Side-chain edits to a minibinder against a Campylobacterota asparaginase

This site on asparaginase from a Campylobacterota bacterium poses a problem of mixed chemistry. It is built mostly from loops and short strands, where nonpolar side chains lie among lysines, aspartates and exposed backbone, so a binder must cover greasy surface while accommodating the polar groups beside it. All structures and outcomes here come from a prediction model and may not reflect real binding.

Target sequence: MNNILLISTGGTFNKAYHATNGELKVDTQSQALQDIASKWFYKFNIINIIGKDSLDITSQDRAKLLETINQASSTHIIVIHGTDTMDATATYLANAGIKKCIILTGAMLPYSIDPVEATANLCAAFGYLNAMKEDGVYISMHGIIAKHTELKKDKKLGKFINYGYLP

Starting 72-residue minibinder: MSEEDRQLDEFVEKNAGLIKHIHHQGPEVAIERFKRVQRILLRKRGLDRLADKVSEFLAENYDRLLEEAERR

Backbone model:
Amino acid sequence: MNNILLISTGGTFNKAYHATNGELKVDTQSQALQDIASKWFYKFNIINIIGKDSLDITSQDRAKLLETINQASSTHIIVIHGTDTMDATATYLANAGIKKCIILTGAMLPYSIDPVEATANLCAAFGYLNAMKEDGVYISMHGIIAKHTELKKDKKLGKFINYGYLP
Amino acid sequence: MSEEDRQLDEFVEKNAGLIKHIHHQGPEVAIERFKRVQRILLRKRGLDRLADKVSEFLAENYDRLLEEAERR
Repeated sequence: MNNILLISTGGTFNKAYHATNGELKVDTQSQALQDIASKWFYKFNIINIIGKDSLDITSQDRAKLLETINQASSTHIIVIHGTDTMDATATYLANAGIKKCIILTGAMLPYSIDPVEATANLCAAFGYLNAMKEDGVYISMHGIIAKHTELKKDKKLGKFINYGYLP
Repeated sequence: MSEEDRQLDEFVEKNAGLIKHIHHQGPEVAIERFKRVQRILLRKRGLDRLADKVSEFLAENYDRLLEEAERR
């Protein structure tokens, strides 16, 4: 079994819905990931950094993520990230030439509202990494895992489109 | 002001952030997503018998709800 490290940066996956004022606020303690691990009777290795929506992520935040990945002993990493700039972060990591298998994932709806989507995206990433795949930067969304250059969010449709498979 | 108008205004007061979030995530599918989210939230509150009817009513008023949410 591969030693998989989860790095949580924020995003919709981690937002908590506050019914008193209708706000969605980022949970910086990854309660969603802990809840999933509990339901699997499993213990995740989790690092929490940044704690932002993807639109608020800066170049310094991306540098912190890269540093965290480089310092980790694990070579198999899942990054929980907001969907709007997931491609920018993926490209940043890929350009660094990291010799690790890194999968970025997230959700369109908070785990706290709809746990099925968020859990499915994470579960697919775990399955992929346990199959001992090649180093590189990948995205896991909607049951598809592809190189970061092949799977991109269509912001109008609110979903990721696989541009690497054209019939 | 009708009772429905008051109910919709009250709904927006407590849900503006969620309405705007759903629209931002995908405006072309926002109404369908909004309806599904409202059904989920109503079921979590134990209002299963009302979930379909209320979520449909809110979805039928989506454009008004969004317009009001954007003013907040």

Each candidate is made from the baseline, the best design so far. Edits always concern the binder, and residues in three-letter form belong to the target unless assigned to the binder.

The first candidate changes leucine 18 to valine and histidine 21 to aspartate, both in the second helix. The leucine rests on Tyr17 and forms a backbone hydrogen bond with Gly22, while the histidine lies against Thr12 and Leu24. Compared with the baseline, this binder shows a predicted loss of affinity and is set aside. The valine contacts Tyr17 and Leu24, and the aspartate pairs with Lys15 but leaves Thr12. The salt bridge may not repay the loss of the ring.

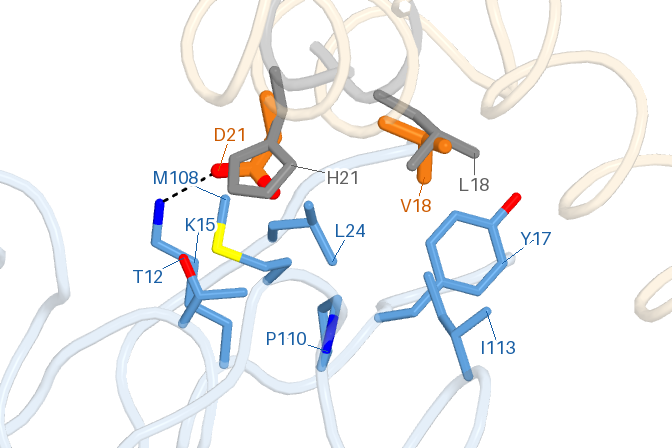
Leucine 18 to valine and histidine 21 to aspartate near target Thr12, Lys15, Tyr17 and Leu24, with old side chains gray, new ones orange and target residues blue. Each close-up shows one of several predicted models, with close polar atoms joined by dashes; a bond that most other predictions lack is treated as absent in the text.

Isoleucine 22 to valine, in the second helix, comes with glutamine 38 to methionine, in the third. Neither original residue contacts the target consistently. The prediction places this candidate above the baseline, and both edits are carried forward. The valine only grazes Leu109 and the methionine makes no lasting contact, but the binder's Leu18 now reaches Leu24 and Ile113, suggesting an indirect improvement in fit.

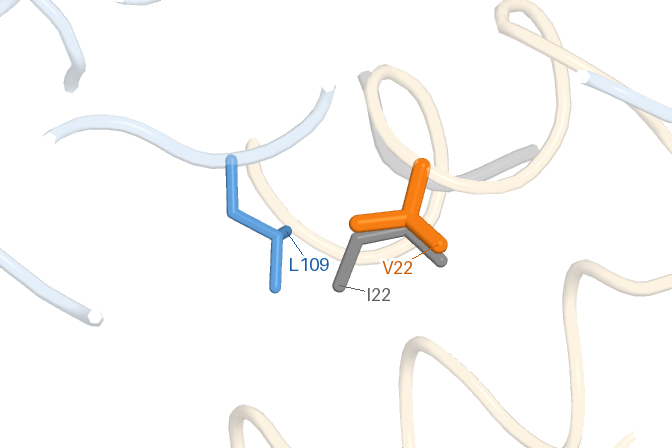
Isoleucine 22 to valine beside target Leu109.

Glutamine 25 to lysine is combined with valine 29 to isoleucine. The glutamine hydrogen-bonds to Thr12 and Lys153 and lies against Met108, and the loop valine touches Leu157. This variant should bind much less tightly than the baseline. The isoleucine keeps Leu157, while the lysine forms salt bridges with Asp53 and Asp84 but sits close to Lys153. Repulsion there may contribute, as may the binder's Leu18 slipping from Leu24 and Ile113.

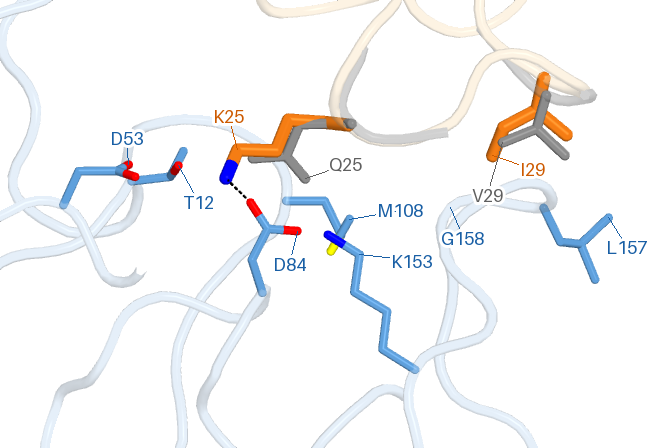
Glutamine 25 to lysine and valine 29 to isoleucine with target Asp53, Asp84, Lys153 and Leu157.

Leucine 18 to lysine alters a side chain nestled among Tyr17, Leu24 and Ile113. Relative to the baseline, the candidate shows a large computed loss of affinity. No reliable binding arrangement emerges, probably because a charge is costly to bury in this nonpolar patch.

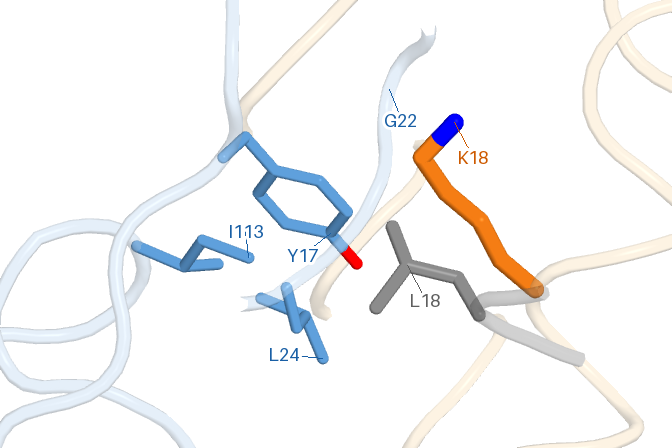
Leucine 18 to lysine near target Tyr17, Leu24 and Ile113.

In the third helix, valine 37 to proline accompanies isoleucine 40 to valine. The original valine contacts Leu109 and Ile113, and the isoleucine contacts Ile113 and Asp114. Modelling puts the pair far below the baseline. The binder's placement becomes uncertain. Proline lacks the backbone hydrogen that a helix needs and may distort it, although the shorter residue at 40 could also contribute.

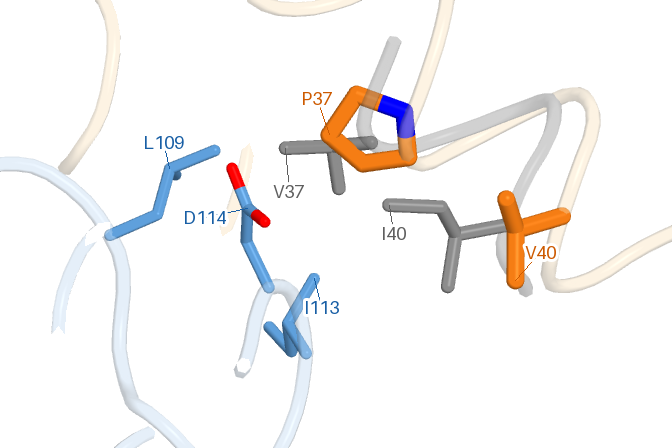
Valine 37 to proline and isoleucine 40 to valine near target Leu109, Ile113 and Asp114.

Leucine 18 to histidine and leucine 41 to isoleucine affect residues on different helices that both touch Tyr17 and Ile113. The variant is expected to bind far more weakly than the baseline. No complex is modelled with confidence. A polar ring at 18 or branching near the backbone at 41 could each spoil the shared packing.

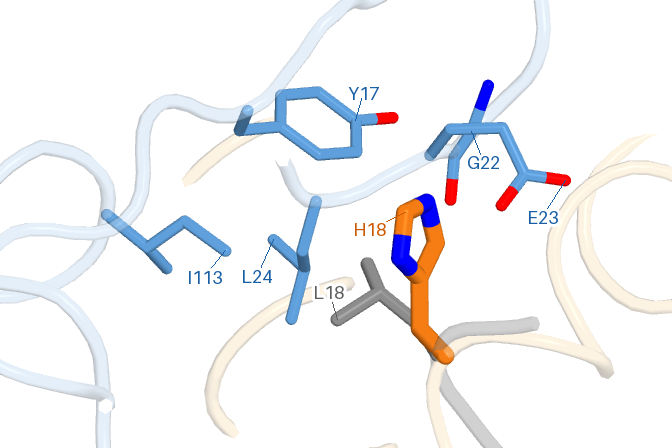
Leucine 18 to histidine, superimposed on the earlier design's pose, near target Tyr17, Leu24 and Ile113.

Glutamate 13 to glutamine is paired with arginine 45 to glutamate. The former has no regular target partner, and the arginine just brushes Ala19. Against the baseline, predicted affinity falls sharply. The new glutamine skims Asn21, the new glutamate holds no contact, and the binder's Leu18 loses Leu24. These small changes explain little, though the charge reversal at 45 may matter.

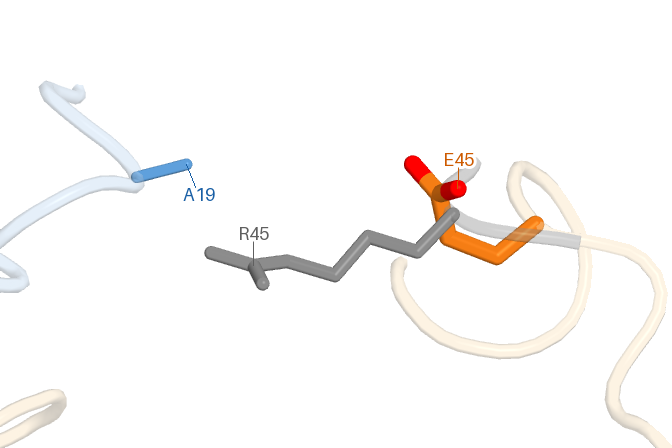
Arginine 45 to glutamate beside target Ala19.

Leucine 18 to valine now appears alone, at the position touching Tyr17, Leu24 and Ile113. The model ranks it above the baseline, and it is retained. Valine keeps Tyr17 and Leu24 but gives up Ile113, and the binder's His21 gains a hydrogen bond to Lys15. A smaller nonpolar side chain may let the helix settle more comfortably. This points to the aspartate as the first candidate's liability, although the baseline has since changed.

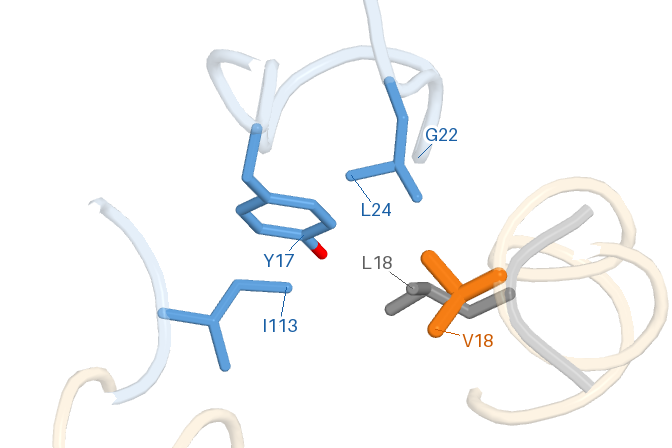
Leucine 18 to valine near target Tyr17, Leu24 and Ile113.

Glycine 17 to alanine comes with arginine 36 to tyrosine. The glycine, in the second helix, lightly touches Gly22, and the arginine, in the third, forms a salt bridge with Asp114. This variant should bind more tightly than the baseline, and it becomes the new one. The tyrosine hydrogen-bonds to Asp114 and lies against Leu109 as well, suiting a spot that is both polar and greasy. The alanine skims Gly22, Glu23 and Leu24 and may steady its helix, so neither edit can take sole credit.

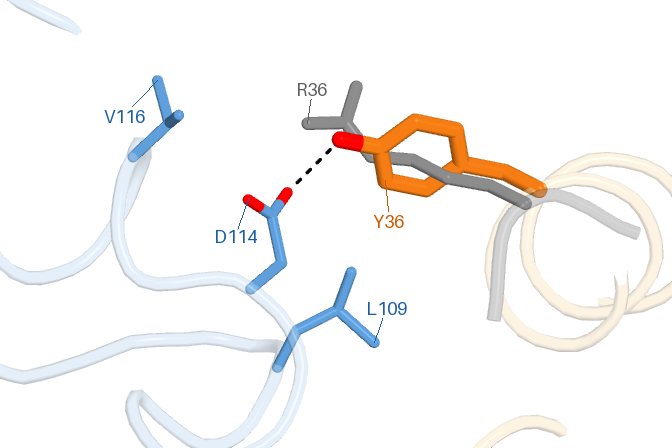
Arginine 36 to tyrosine near target Leu109, Asp114 and Val116.

Glutamate 28 to tyrosine is joined by arginine 45 to lysine. The loop glutamate forms a backbone hydrogen bond with Lys156 and leans on Lys156 and Leu157, while the arginine now bonds to the Ala19 backbone. The candidate shows essentially no change in predicted affinity, so the baseline stands. Tyrosine preserves the loop contacts. Lysine keeps the positive charge but loses the Ala19 bond, which therefore seems dispensable.

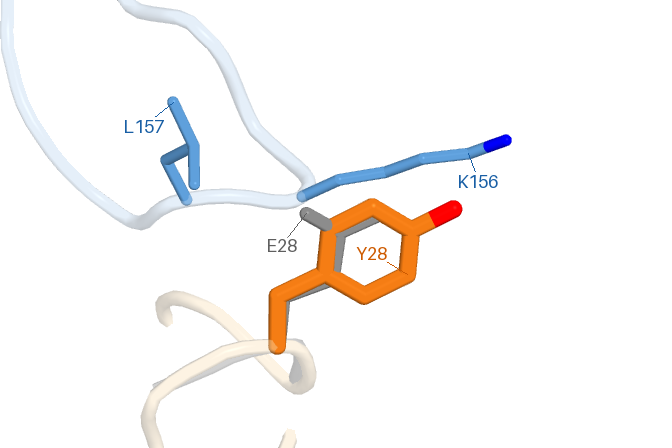
Glutamate 28 to tyrosine beside target Lys156 and Leu157.

Proline 27 to glycine and tyrosine 36 to arginine replace a loop residue resting on Lys156 and the ring that meets Leu109 and Asp114. The prediction places this candidate well below the baseline. The binder adopts another orientation, in which neither new residue holds the target. Since earlier baselines accommodate arginine at 36, a loop loosened by glycine is a plausible, unconfirmed cause.

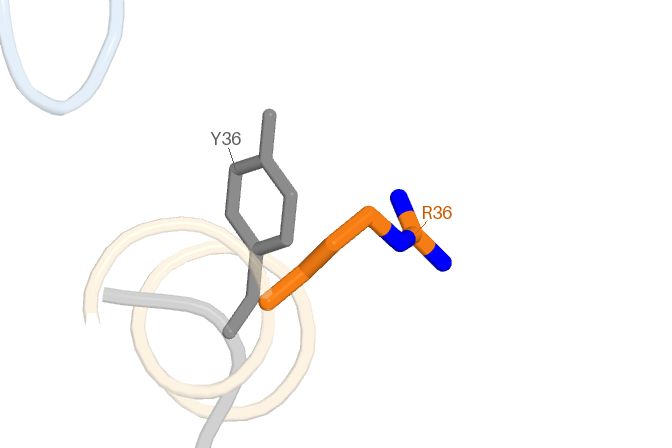
Tyrosine 36 to arginine, with the old binder superimposed on the new pose and no target residue near enough to draw.

Lysine 14 to methionine accompanies glutamine 25 to methionine. The lysine, in the first helix, bonds to the backbone of Ala19 and Thr20 and touches Asn21. The glutamine bonds to Thr12, Thr83 and Lys153 and touches Met108. The variant should bind about as well as the baseline, which is kept. The methionines lose these hydrogen bonds but still contact Asn21 and Met108, respectively, so packing may make up for polar bonding here.

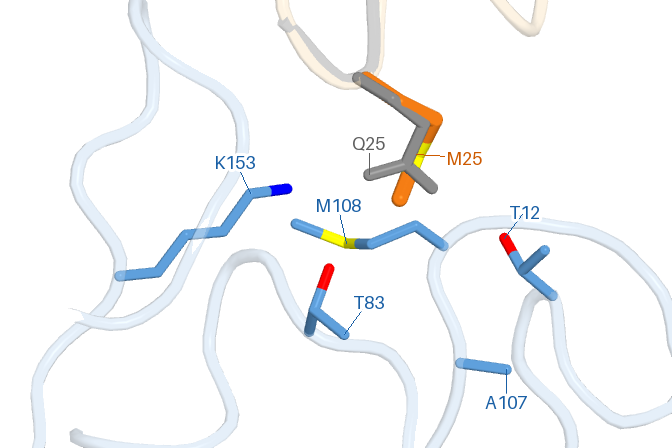
Glutamine 25 to methionine near target Thr12, Thr83, Met108 and Lys153.

Asparagine 15 to threonine and leucine 41 to phenylalanine both concern Tyr17, to which the loop asparagine hydrogen-bonds and which the leucine contacts along with Ile113. In comparison to the baseline, the binder shows a steep predicted drop in affinity. The model finds no dependable placement. Threonine may be unable to make the same bond, or phenylalanine may crowd the tyrosine.

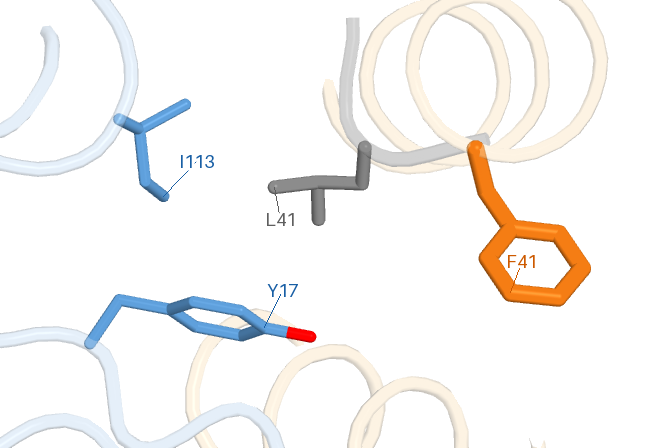
Leucine 41 to phenylalanine, superimposed on the earlier design's pose, near target Tyr17 and Ile113.

Glycine 26 to glutamate is combined with lysine 44 to asparagine. The loop glycine skims the stretch from Lys155 to Gly158, and the lysine, in the third helix, bonds to the backbone of Ser112 and Ile113. Modelling sets the pair far beneath the baseline. The glutamate leans on Lys156, but the asparagine, probably too short, loses both bonds. Replacing glycine may also strain the turn.

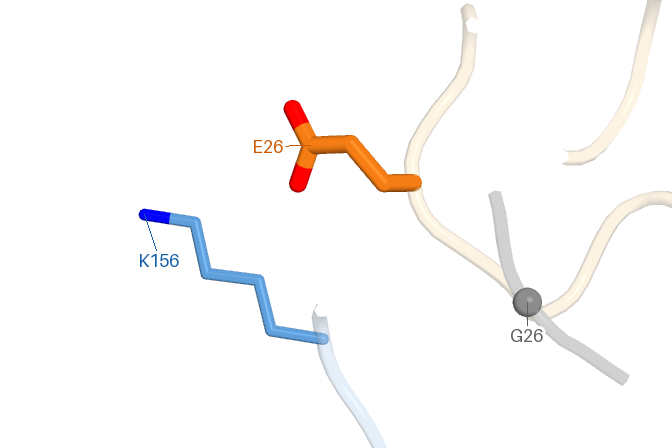
Glycine 26 to glutamate beside target Lys156, with the old binder superimposed on the new pose.

Isoleucine 40 to alanine and arginine 45 to asparagine change residues that touch Asp114 and bond to Ala19, respectively. This variant is expected to bind much less tightly than the baseline. The alanine only grazes Ile113, the asparagine bonds to Tyr17, and the binder's Gln25 loses its bonds to Thr12 and Lys153. Lost bulk at 40 and lost charge at 45 could both be responsible.

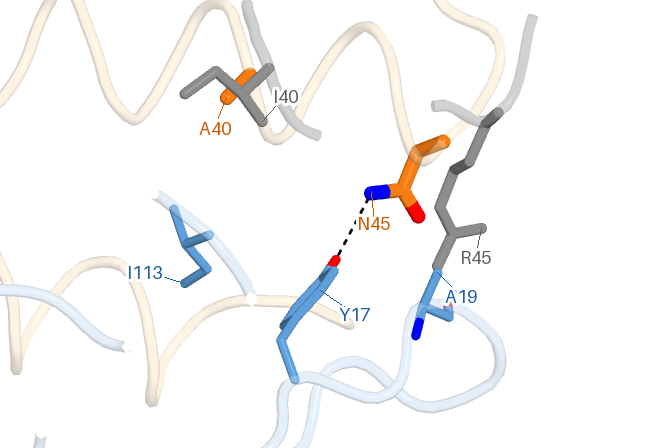
Isoleucine 40 to alanine and arginine 45 to asparagine near target Tyr17, Ala19 and Ile113, with the old binder superimposed on the new pose.

Arginine 45 to isoleucine, on its own, replaces the side chain bonded to the Ala19 backbone. The candidate shows a large predicted loss of affinity relative to the baseline. Isoleucine finds no lasting partner, and the binder's Lys14 and Val37 lose Thr20 and Ile113, respectively. Of the replacements tried, only lysine appears tolerated, suggesting that a long, positive side chain matters more than that one bond.

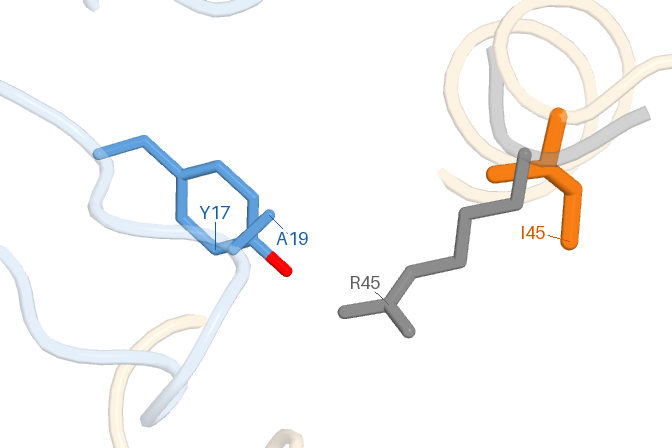
Arginine 45 to isoleucine near target Tyr17 and Ala19.

Glutamate 28 to glutamine neutralizes the loop residue lying along Lys156 and Leu157. The prediction puts it level with the baseline, and it is not adopted. The backbone hydrogen bond and the packing persist, as with tyrosine, so the charge seems to add little.

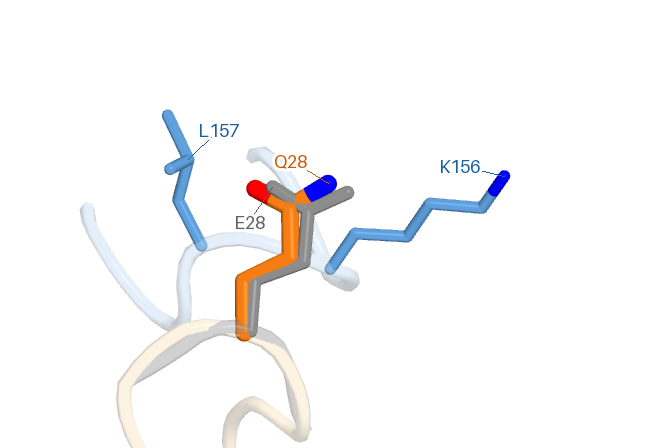
Glutamate 28 to glutamine beside target Lys156 and Leu157.

The best design carries glycine 17 to alanine, leucine 18 to valine, isoleucine 22 to valine, arginine 36 to tyrosine and glutamine 38 to methionine. It is predicted to bind far better than the starting design, with a confidently modelled interface.

Final sequence: MSEEDRQLDEFVEKNAAVIKHVHHQGPEVAIERFKYVMRILLRKRGLDRLADKVSEFLAENYDRLLEEAERR

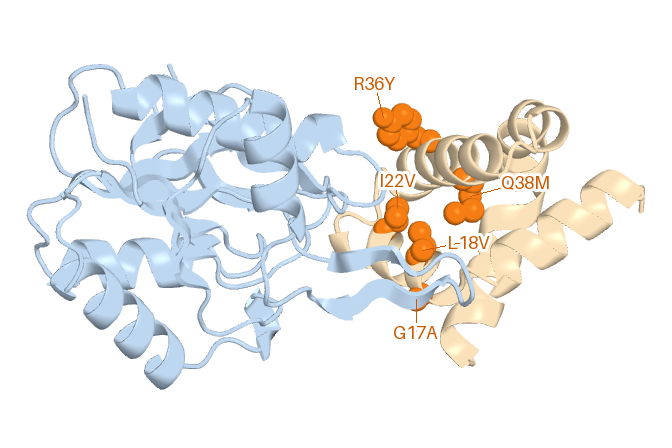
The final complex, with the target pale blue, the binder pale orange and side chains that differ from the start as orange spheres.

The predictions favor a nonpolar center, with the binder's Val18, Val37 and Leu41 together covering target Tyr17, Leu24, Leu109 and Ile113, and the binder's Ile40 and Tyr36 extending toward Asp114. Around it they favor keeping the binder's Asn15 at Tyr17, His21 at Thr12, the Gly26 and Pro27 turn beside Lys156, Lys44 at the Ser112 and Ile113 backbone, and a long, positive side chain at 45. Position 28 accepts varied side chains, and 14 and 25 jointly accept methionine. The clearest things to avoid are lysine at 18 and isoleucine at 45. On the weaker evidence of paired edits, the predictions also disfavor aspartate at 21, lysine at 25, proline at 37, smaller residues at 40 and reshaped ones at 41. Throughout, new salt bridges appear to count for less than a close fit.